Edits to a minibinder against a Dehalococcoidia ester cyclase

The target was an ester cyclase from Dehalococcoidia.

Target sequence: MSLEENKKLVADFFNAMKVADLETLDKITTDDFAFKPMIGEGGLKKEAFMKMIGGVLGAFSDHTNRIDDIVAEGDKVSVRMTVTGVHTGQWGKFAPTGKSFKIAECFFLRIENGRIAEYMGIKDALGQYQQLGILPPNDEIG

Starting binder: SEEMTVEELVEYAGELTYEITGSPALAKLLVKAVREEIEEEGLDDPDDAEEVKIYIYPLLFFP

Folding the sequences together gives this model.
Amino acid sequence: MSLEENKKLVADFFNAMKVADLETLDKITTDDFAFKPMIGEGGLKKEAFMKMIGGVLGAFSDHTNRIDDIVAEGDKVSVRMTVTGVHTGQWGKFAPTGKSFKIAECFFLRIENGRIAEYMGIKDALGQYQQLGILPPNDEIG
Amino acid sequence: SEEMTVEELVEYAGELTYEITGSPALAKLLVKAVREEIEEEGLDDPDDAEEVKIYIYPLLFFP
Repeated sequence: MSLEENKKLVADFFNAMKVADLETLDKITTDDFAFKPMIGEGGLKKEAFMKMIGGVLGAFSDHTNRIDDIVAEGDKVSVRMTVTGVHTGQWGKFAPTGKSFKIAECFFLRIENGRIAEYMGIKDALGQYQQLGILPPNDEIG
Repeated sequence: SEEMTVEELVEYAGELTYEITGSPALAKLLVKAVREEIEEEGLDDPDDAEEVKIYIYPLLFFP
């Protein structure tokens, strides 16, 4: 596939994730697809990843993800993204706060035979928890 | 080697949170949240390790 086709595939992947379109996610990922944290070891195999995505969507409304930058080389695609949402539902053990967030997220993906094989990510988690009021602002952390 | 116990996953959640954010406060908060979920769901069997990850990763990487 061309580099532009790889970028399109990755854009489609994030659009499907945003709305928990599990049918599309299954079609555009390899059978051995894995999510991996950008730091540390471990991750989620495809079945567990799909279950997680199907369960998490209800915690946030007005969810947007804007691709700010996307580059492709070889079988790799990298994405810089601005993500927003409003915390209107249960998120793990965190009851809805009614507050909004706007954070940066970065991703690195590997394409294999026209499908996504690996998805690595990192987000501004500290900023997110602070914006939601679950954790205090930086000036109170010290 | 790739298989963590449930208790190792709880420690991993704290370590990963600290490495990503530099925040001991957030690391403690997420360890507490994950531990509470494990207890509430009864996820104490070695075979539950993959299920525990489903509660960890949304808090750090999703949405």

All structures and binding outcomes here were computed, and none was measured.

The first variant, E51W/F62L, edited the starting binder. E51 had formed a salt bridge with target K51, and F62 had nestled among target M17, F35, F49, M52, I53 and Y119. In this variant, predicted recognition of the target was poorer than in the parent. W51 found no stable partner, while L62 kept only target M52 and a backbone hydrogen bond to target K123. Losing the charge pair or underfilling the pocket could have been responsible, and the parent was retained.

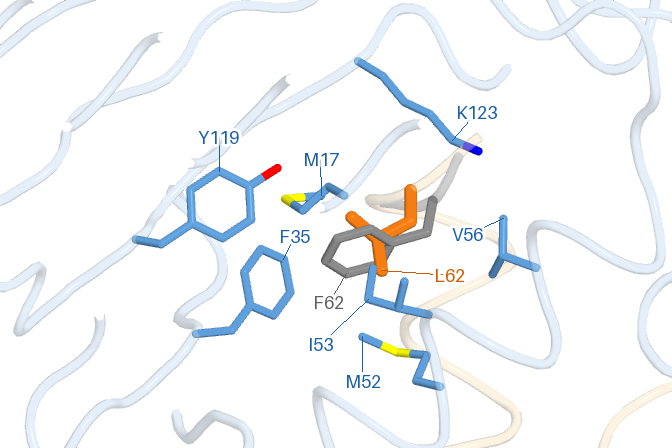
F62L beside target M17, F35, M52, I53, Y119 and K123, with the old side chain gray, the new one orange and target residues blue. Dashes in these pictures mark polar contacts in a single prediction; the discussion ignores those that don't recur across predictions.

I20L/E41K changed I20, which lay against target I122 from helix 1, and the binder's E41, which had no lasting contact. According to the prediction, this variant bound better than the parent, and it became the new parent. L20 reached both I39 and I122 of the target, while K41 stayed unengaged. Leucine's shape plausibly suited this nonpolar patch, though the charge reversal may also have contributed.

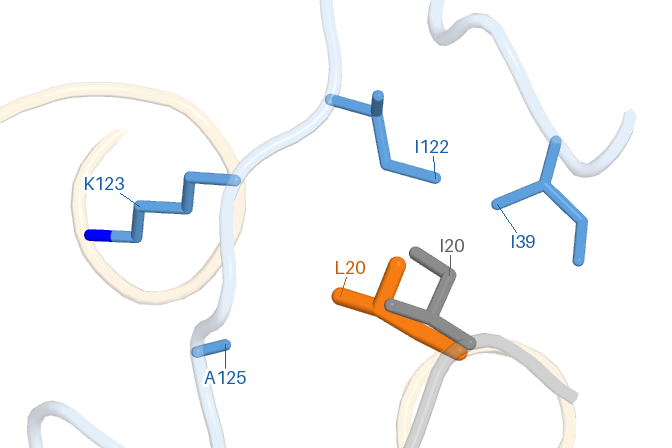
I20L with target I39, I122, K123 and A125.

S23P/E36Q altered a loop serine resting on target L126 and a helix 2 glutamate that grazed target K93. The prediction called binding greatly weakened relative to the parent. P23 kept target L126 and added I141, while Q36 still only grazed the lysine. The contacts did not explain so large a drop, although proline may have strained the loop.

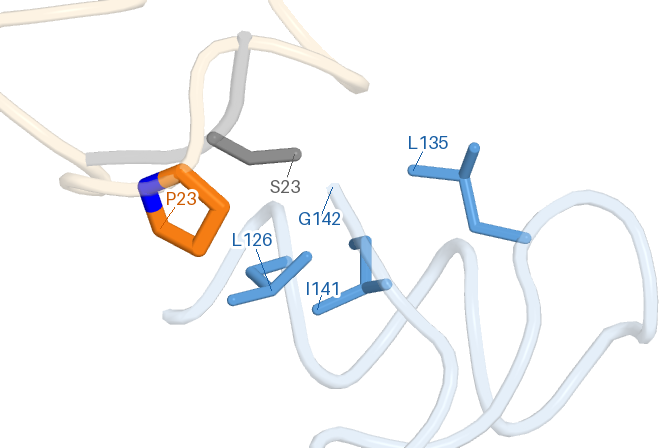
S23P with target L126, L135, I141 and G142.

Y12H/L20W/L26Y/K53M touched all three helices. Y12 and K53 had hydrogen-bonded to the target backbone at E41 and G43, respectively. L20 had bridged target I39 and I122, and L26 had sat against target L126, Y129 and L135. Introduced into this binder, the edits were a major setback for predicted binding. No reliable pose emerged. Large aromatics may have crowded the leucine sites, but no single edit could be blamed.

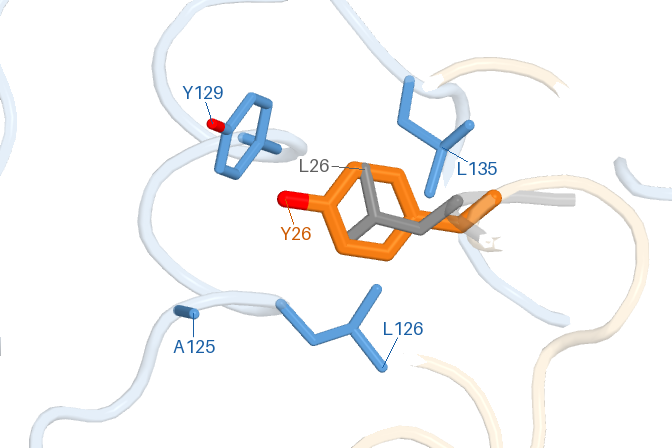
L26Y overlaid on the parent's pose, with target A125, L126, Y129 and L135.

E40D/E50N shortened two side chains, E40 in a salt bridge with target K93 and E50 against target A48. Following these edits, predicted binding was enhanced, and both were carried forward. D40 preserved the salt bridge and N50 still met target A48, so the contacts offered no clear reason for the gain.

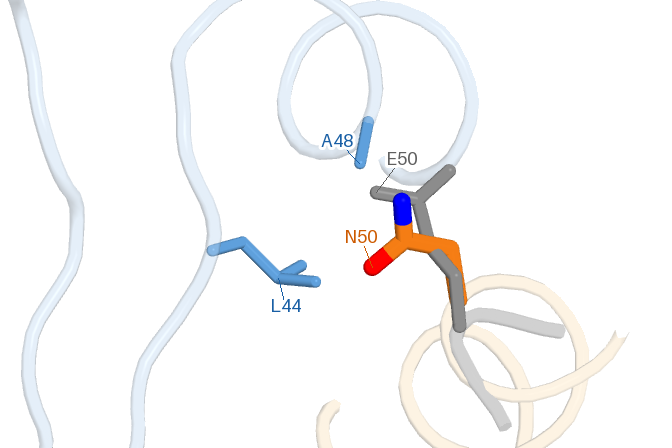
E50N with target L44 and A48.

L20E/E36R replaced the leucine between target I39 and I122 and the glutamate near target K93. In this variant, predicted recognition was far poorer than in the parent, and the model could not place the binder with confidence. A carboxylate between isoleucines would be costly to strip of water, and arginine might have repelled the lysine.

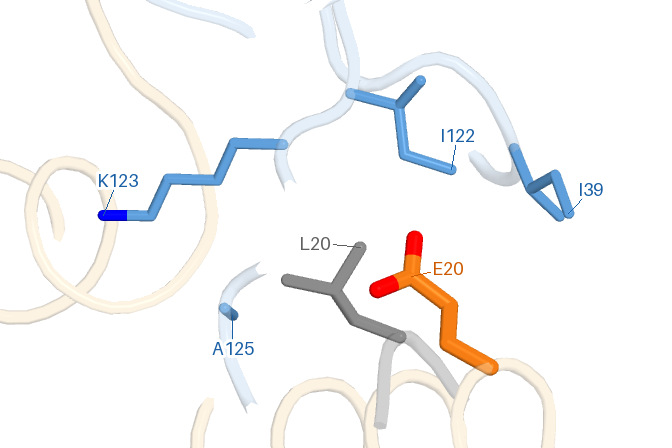
L20E with target I39, I122, K123 and A125.

Y12K/E36D/F62L/P63N changed the tyrosine on target E41, the glutamate near target K93, and the binder's tail. There F62 filled its hydrophobic pocket, and P63 touched target H63 and made a backbone hydrogen bond with target Q128. According to the prediction, the variant bound much worse than the parent. It had no dependable pose, perhaps because separate anchors were disturbed together.

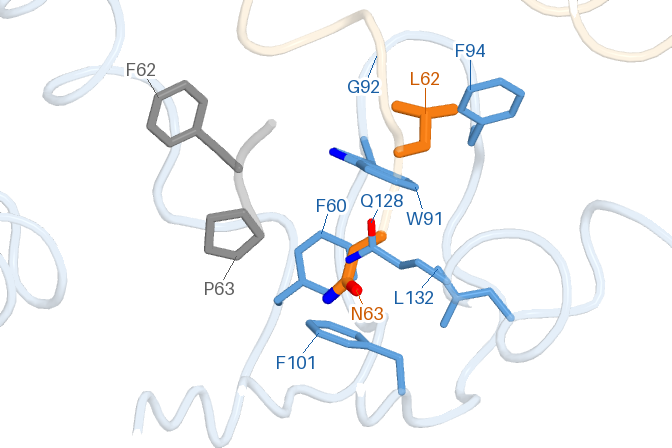
F62L/P63N overlaid on the parent's pose, with target F60, W91, F94, F101 and Q128.

K53R/F61L edited helix 3, where K53 lay on target L44 and hydrogen-bonded to target G43, and F61 covered target F35, P37, G121 and I122. Predicted binding came out weaker than the parent's. R53 kept target L44 without the hydrogen bond, and L61 kept only target F35 and P37. The neighboring F62 also lost target F35, F49 and Y119. In this setting the lost contacts apparently went uncompensated.

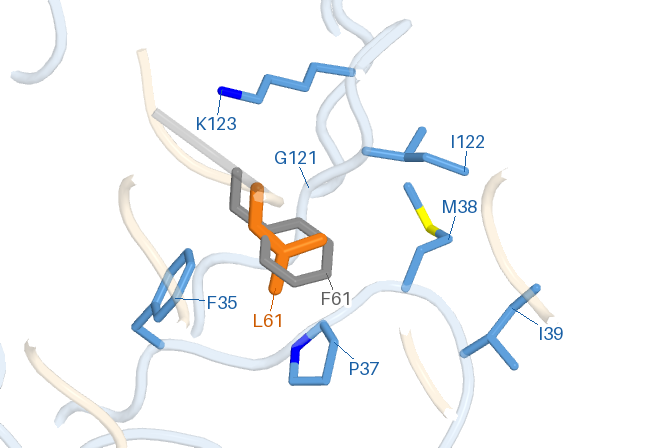
F61L with target F35, P37, G121 and I122.

E15D/K53R paired the same edit at the lysine on target G43 and L44 with one at E15, which had no persistent contact. Introduced into this binder, the pair was a setback for predicted binding. D15 remained free, and R53 again lacked the hydrogen bond. That loss may have mattered, but so may aspartate's poorer fit to a helix.

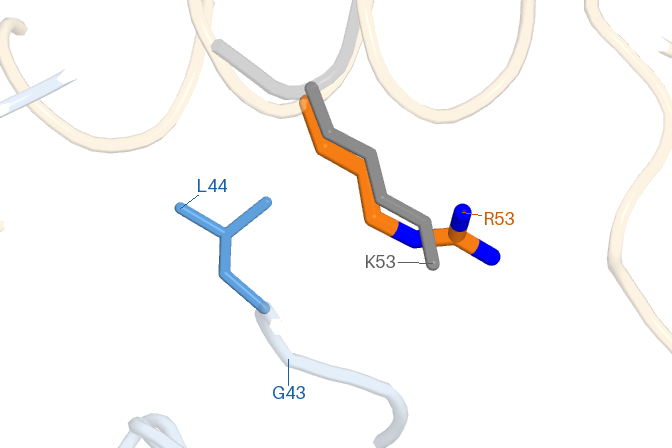
K53R with target G43 and L44.

L26Y/E37Y placed tyrosines on helix 2, where L26 met target L126, Y129 and L135 and E37 skimmed target K93. Following these edits, predicted binding was sharply reduced, with no trustworthy pose. Both variants carrying L26Y had ended this way, suggesting that its site was too snug for a large, polar-tipped ring, although the edit was never tested alone.

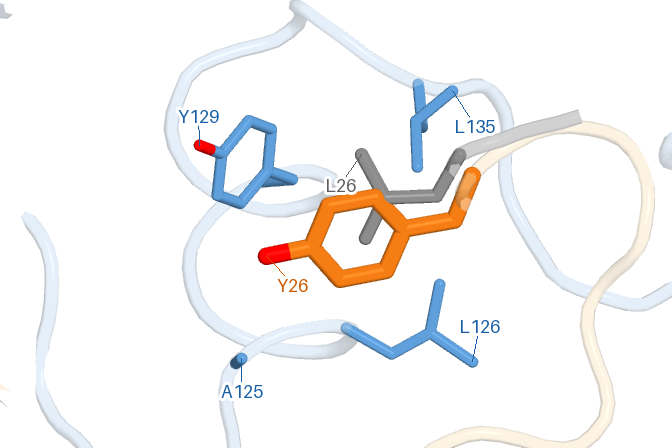
L26Y with target A125, L126, Y129 and L135.

N50E/K53R restored glutamate beside target A48 and again replaced the lysine on target G43 and L44. In this variant, predicted recognition was about equal to that of the parent, which stayed in place. E50 still touched target A48, while R53 only brushed its neighbors. Unless the edits offset each other, neither the asparagine nor the lysine's hydrogen bond was essential.

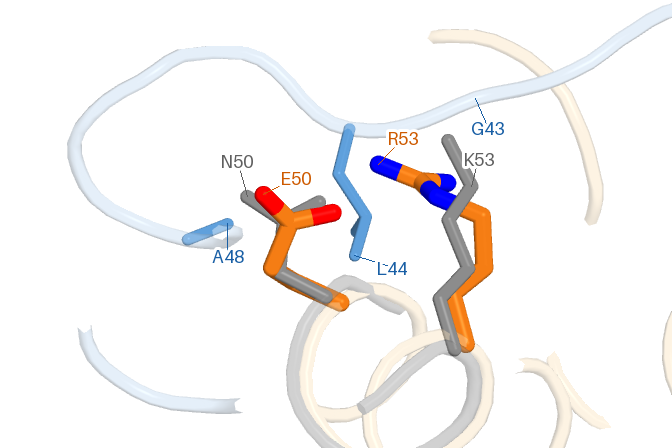
N50E/K53R with target G43, L44 and A48.

Y12L/L59G changed the tyrosine on target E41 and a helix 3 leucine that pressed against target W91 and F94, its backbone hydrogen-bonded to target Y129. According to the prediction, the variant bound far worse than the parent, and its placement was uncertain. Glycine probably left the aromatic patch uncovered, while leucine could not supply tyrosine's hydroxyl.

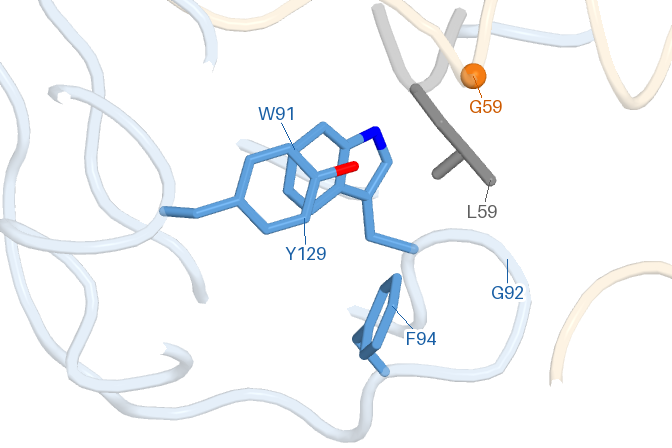
L59G overlaid on the parent's pose, with target W91, G92, F94 and Y129.

P58I/F62V replaced the helix 3 proline lying on target M52 and V56, along with the phenylalanine in the pocket. The prediction called binding essentially unchanged, and the parent was kept. I58 touched target M52 and G55 and gained a backbone hydrogen bond to target W91. V62 touched just M52 and V56 on the target, keeping its backbone bond to target K123. Proline has no backbone NH to donate, so replacing it may have allowed a bond that offset the emptier pocket.

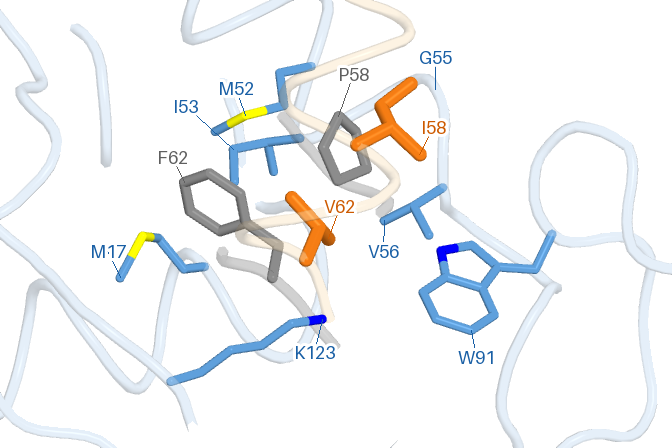
P58I/F62V with target M17, M52, I53, G55, V56, W91 and K123.

E36Y/F62M again changed the glutamate near target K93 and the phenylalanine reaching toward target M17 and I53. Introduced into this binder, the pair was a severe setback for predicted binding, leaving no credible pose. Flexible methionine may have filled the pocket poorly. However, every variant that altered E36 had fared badly, so that residue may have mattered more than its faint contact implied.

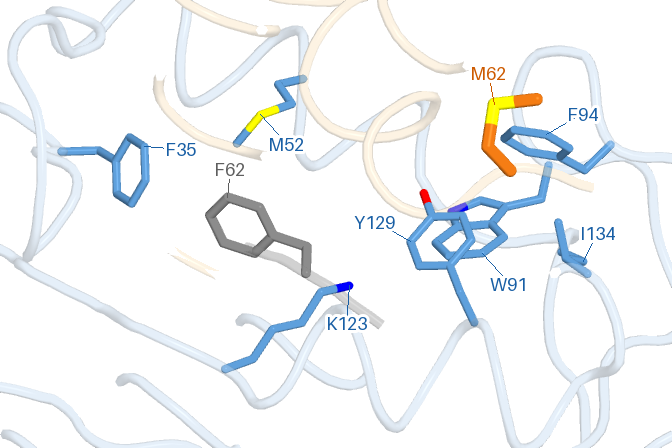
F62M overlaid on the parent's pose, with target F35, M52, W91, F94, K123 and Y129.

L16A/L30W shrank a leucine that skirted target I39 and G40 and enlarged one set against target F94 and Y129. Following these edits, predicted binding was greatly reduced, and the binder found no convincing position. Tryptophan may have been too bulky for those rings, or alanine may have loosened the binder's own packing.

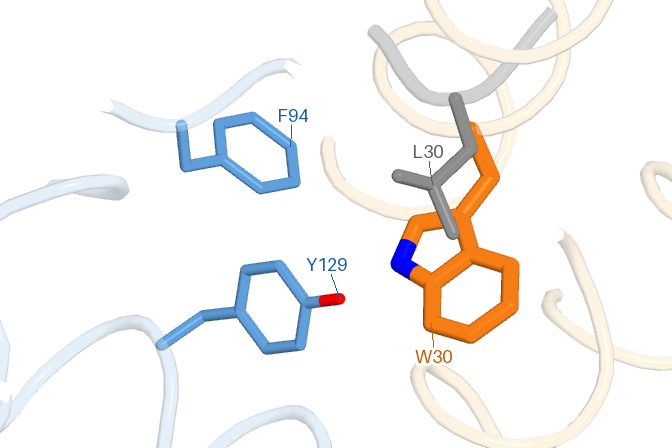
L30W with target F94 and Y129.

L60R/P63H edited L60, in light contact with target K123 and A125, and the terminal proline beside target H63 and Q128. In this variant, predicted recognition was much poorer than in the parent, with no reliable pose. Arginine may have brought an unwelcome charge near the lysine, though the proline's loss could also have counted.

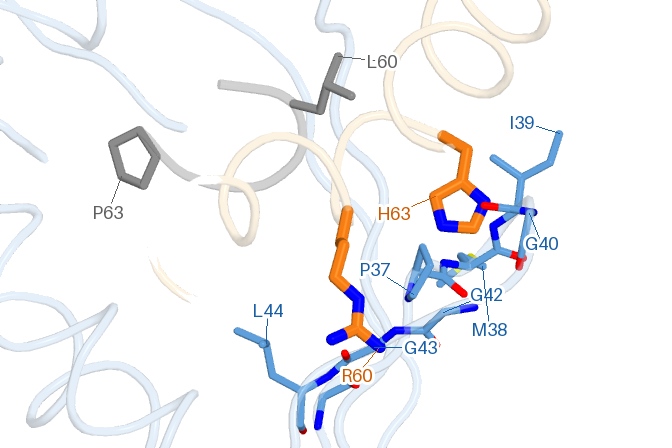
L60R/P63H overlaid on the parent's pose, with target F35, P37, M38, I39 and L44.

Y12E/A25L/K53I/I54F replaced Y12 on target E41, A25 at the edge of target L135, K53 on target G43 and L44, and I54 against target A48, K51 and M52. According to the prediction, the variant bound far worse than the parent. No pose could be trusted. Repulsion between the glutamates and crowding by phenylalanine were both plausible causes.

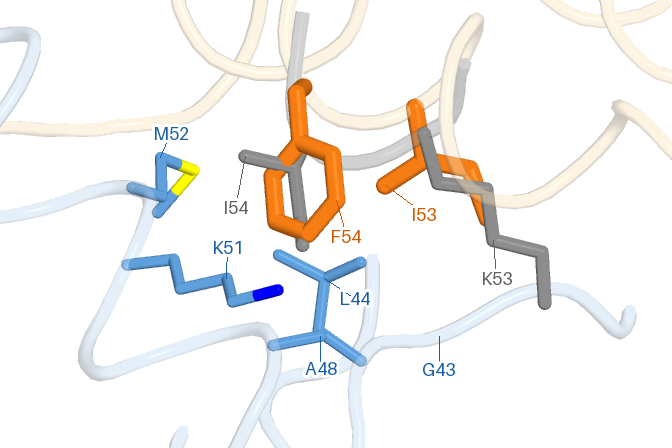
K53I/I54F with target G43, L44, A48, K51 and M52.

E19A/K53R/P58G/F61L changed E19 on target I39, K53 on target G43 and L44, P58 on target M52 and V56, and F61 on the patch around target F35 and I122. Predicted binding came out stronger than the parent's, and the whole set was kept. A19 scarcely reached target I39, R53 lay on target L44, and L61 on target F35 and P37. G58, like I58 earlier, made a backbone hydrogen bond to target W91. Binder L16, L26 and L29 gained target P37, A125 and Y129, respectively. Since K53R/F61L had fared worse on this same parent, E19A, P58G or both made the difference. The recurring hydrogen bond suggested proline removal, though removing a charge beside an isoleucine may also have helped.

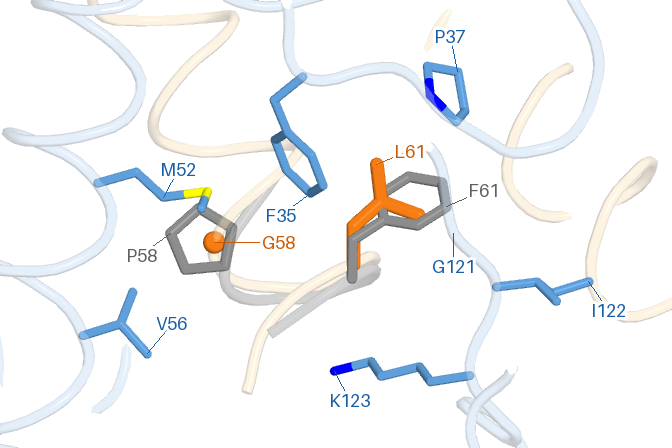
P58G/F61L with target F35, P37, M52, V56, G121, I122 and K123.

That variant was the best overall. It carried E19A/I20L/E40D/E41K/E50N/K53R/P58G/F61L and was predicted to bind far better than the start, with a confidently modelled interface.

Final binder: SEEMTVEELVEYAGELTYALTGSPALAKLLVKAVREEIEDKGLDDPDDANEVRIYIYGLLLFP

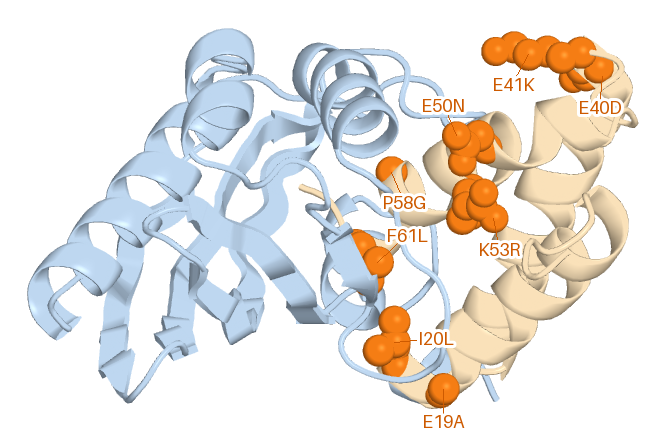
The final complex, with the target pale blue, the binder pale orange and side chains differing from the start as orange spheres.

The predictions favored a largely hydrophobic interface carried by helix 3 and the tail, though edits always came in groups and single-position preferences remained inferences. Binder I54 covered target A48, K51 and M52, L59 met target W91 and F94, and L61 sufficed on target F35 and P37. Phenylalanine at 62 suited the pocket around target M17, M52 and I53, with valine tolerated alongside P58I, and P63 lay against target F60, H63 and F101. On the other helices, the favored choices were leucine at 20 for target I39 and I122, and leucines at 26, 29 and 30 around target Y129.

The favored polar contacts mostly involved backbone. Binder Y12, Y55 and Y57 hydrogen-bonded to the target's main chain at E41, K93 and G43, while the binder's main chain at 58, 59 and 62 bonded to target W91, Y129 and K123. This argued for a residue other than proline at 58. An acid at 40 paired with target K93, and either lysine or arginine could serve at 53. The predictions disfavored variants with large aromatics at 20, 26, 30 or 54, charge at 20 or 60, proline at 23, glycine at 59, or any tested replacement of Y12, E36 or P63.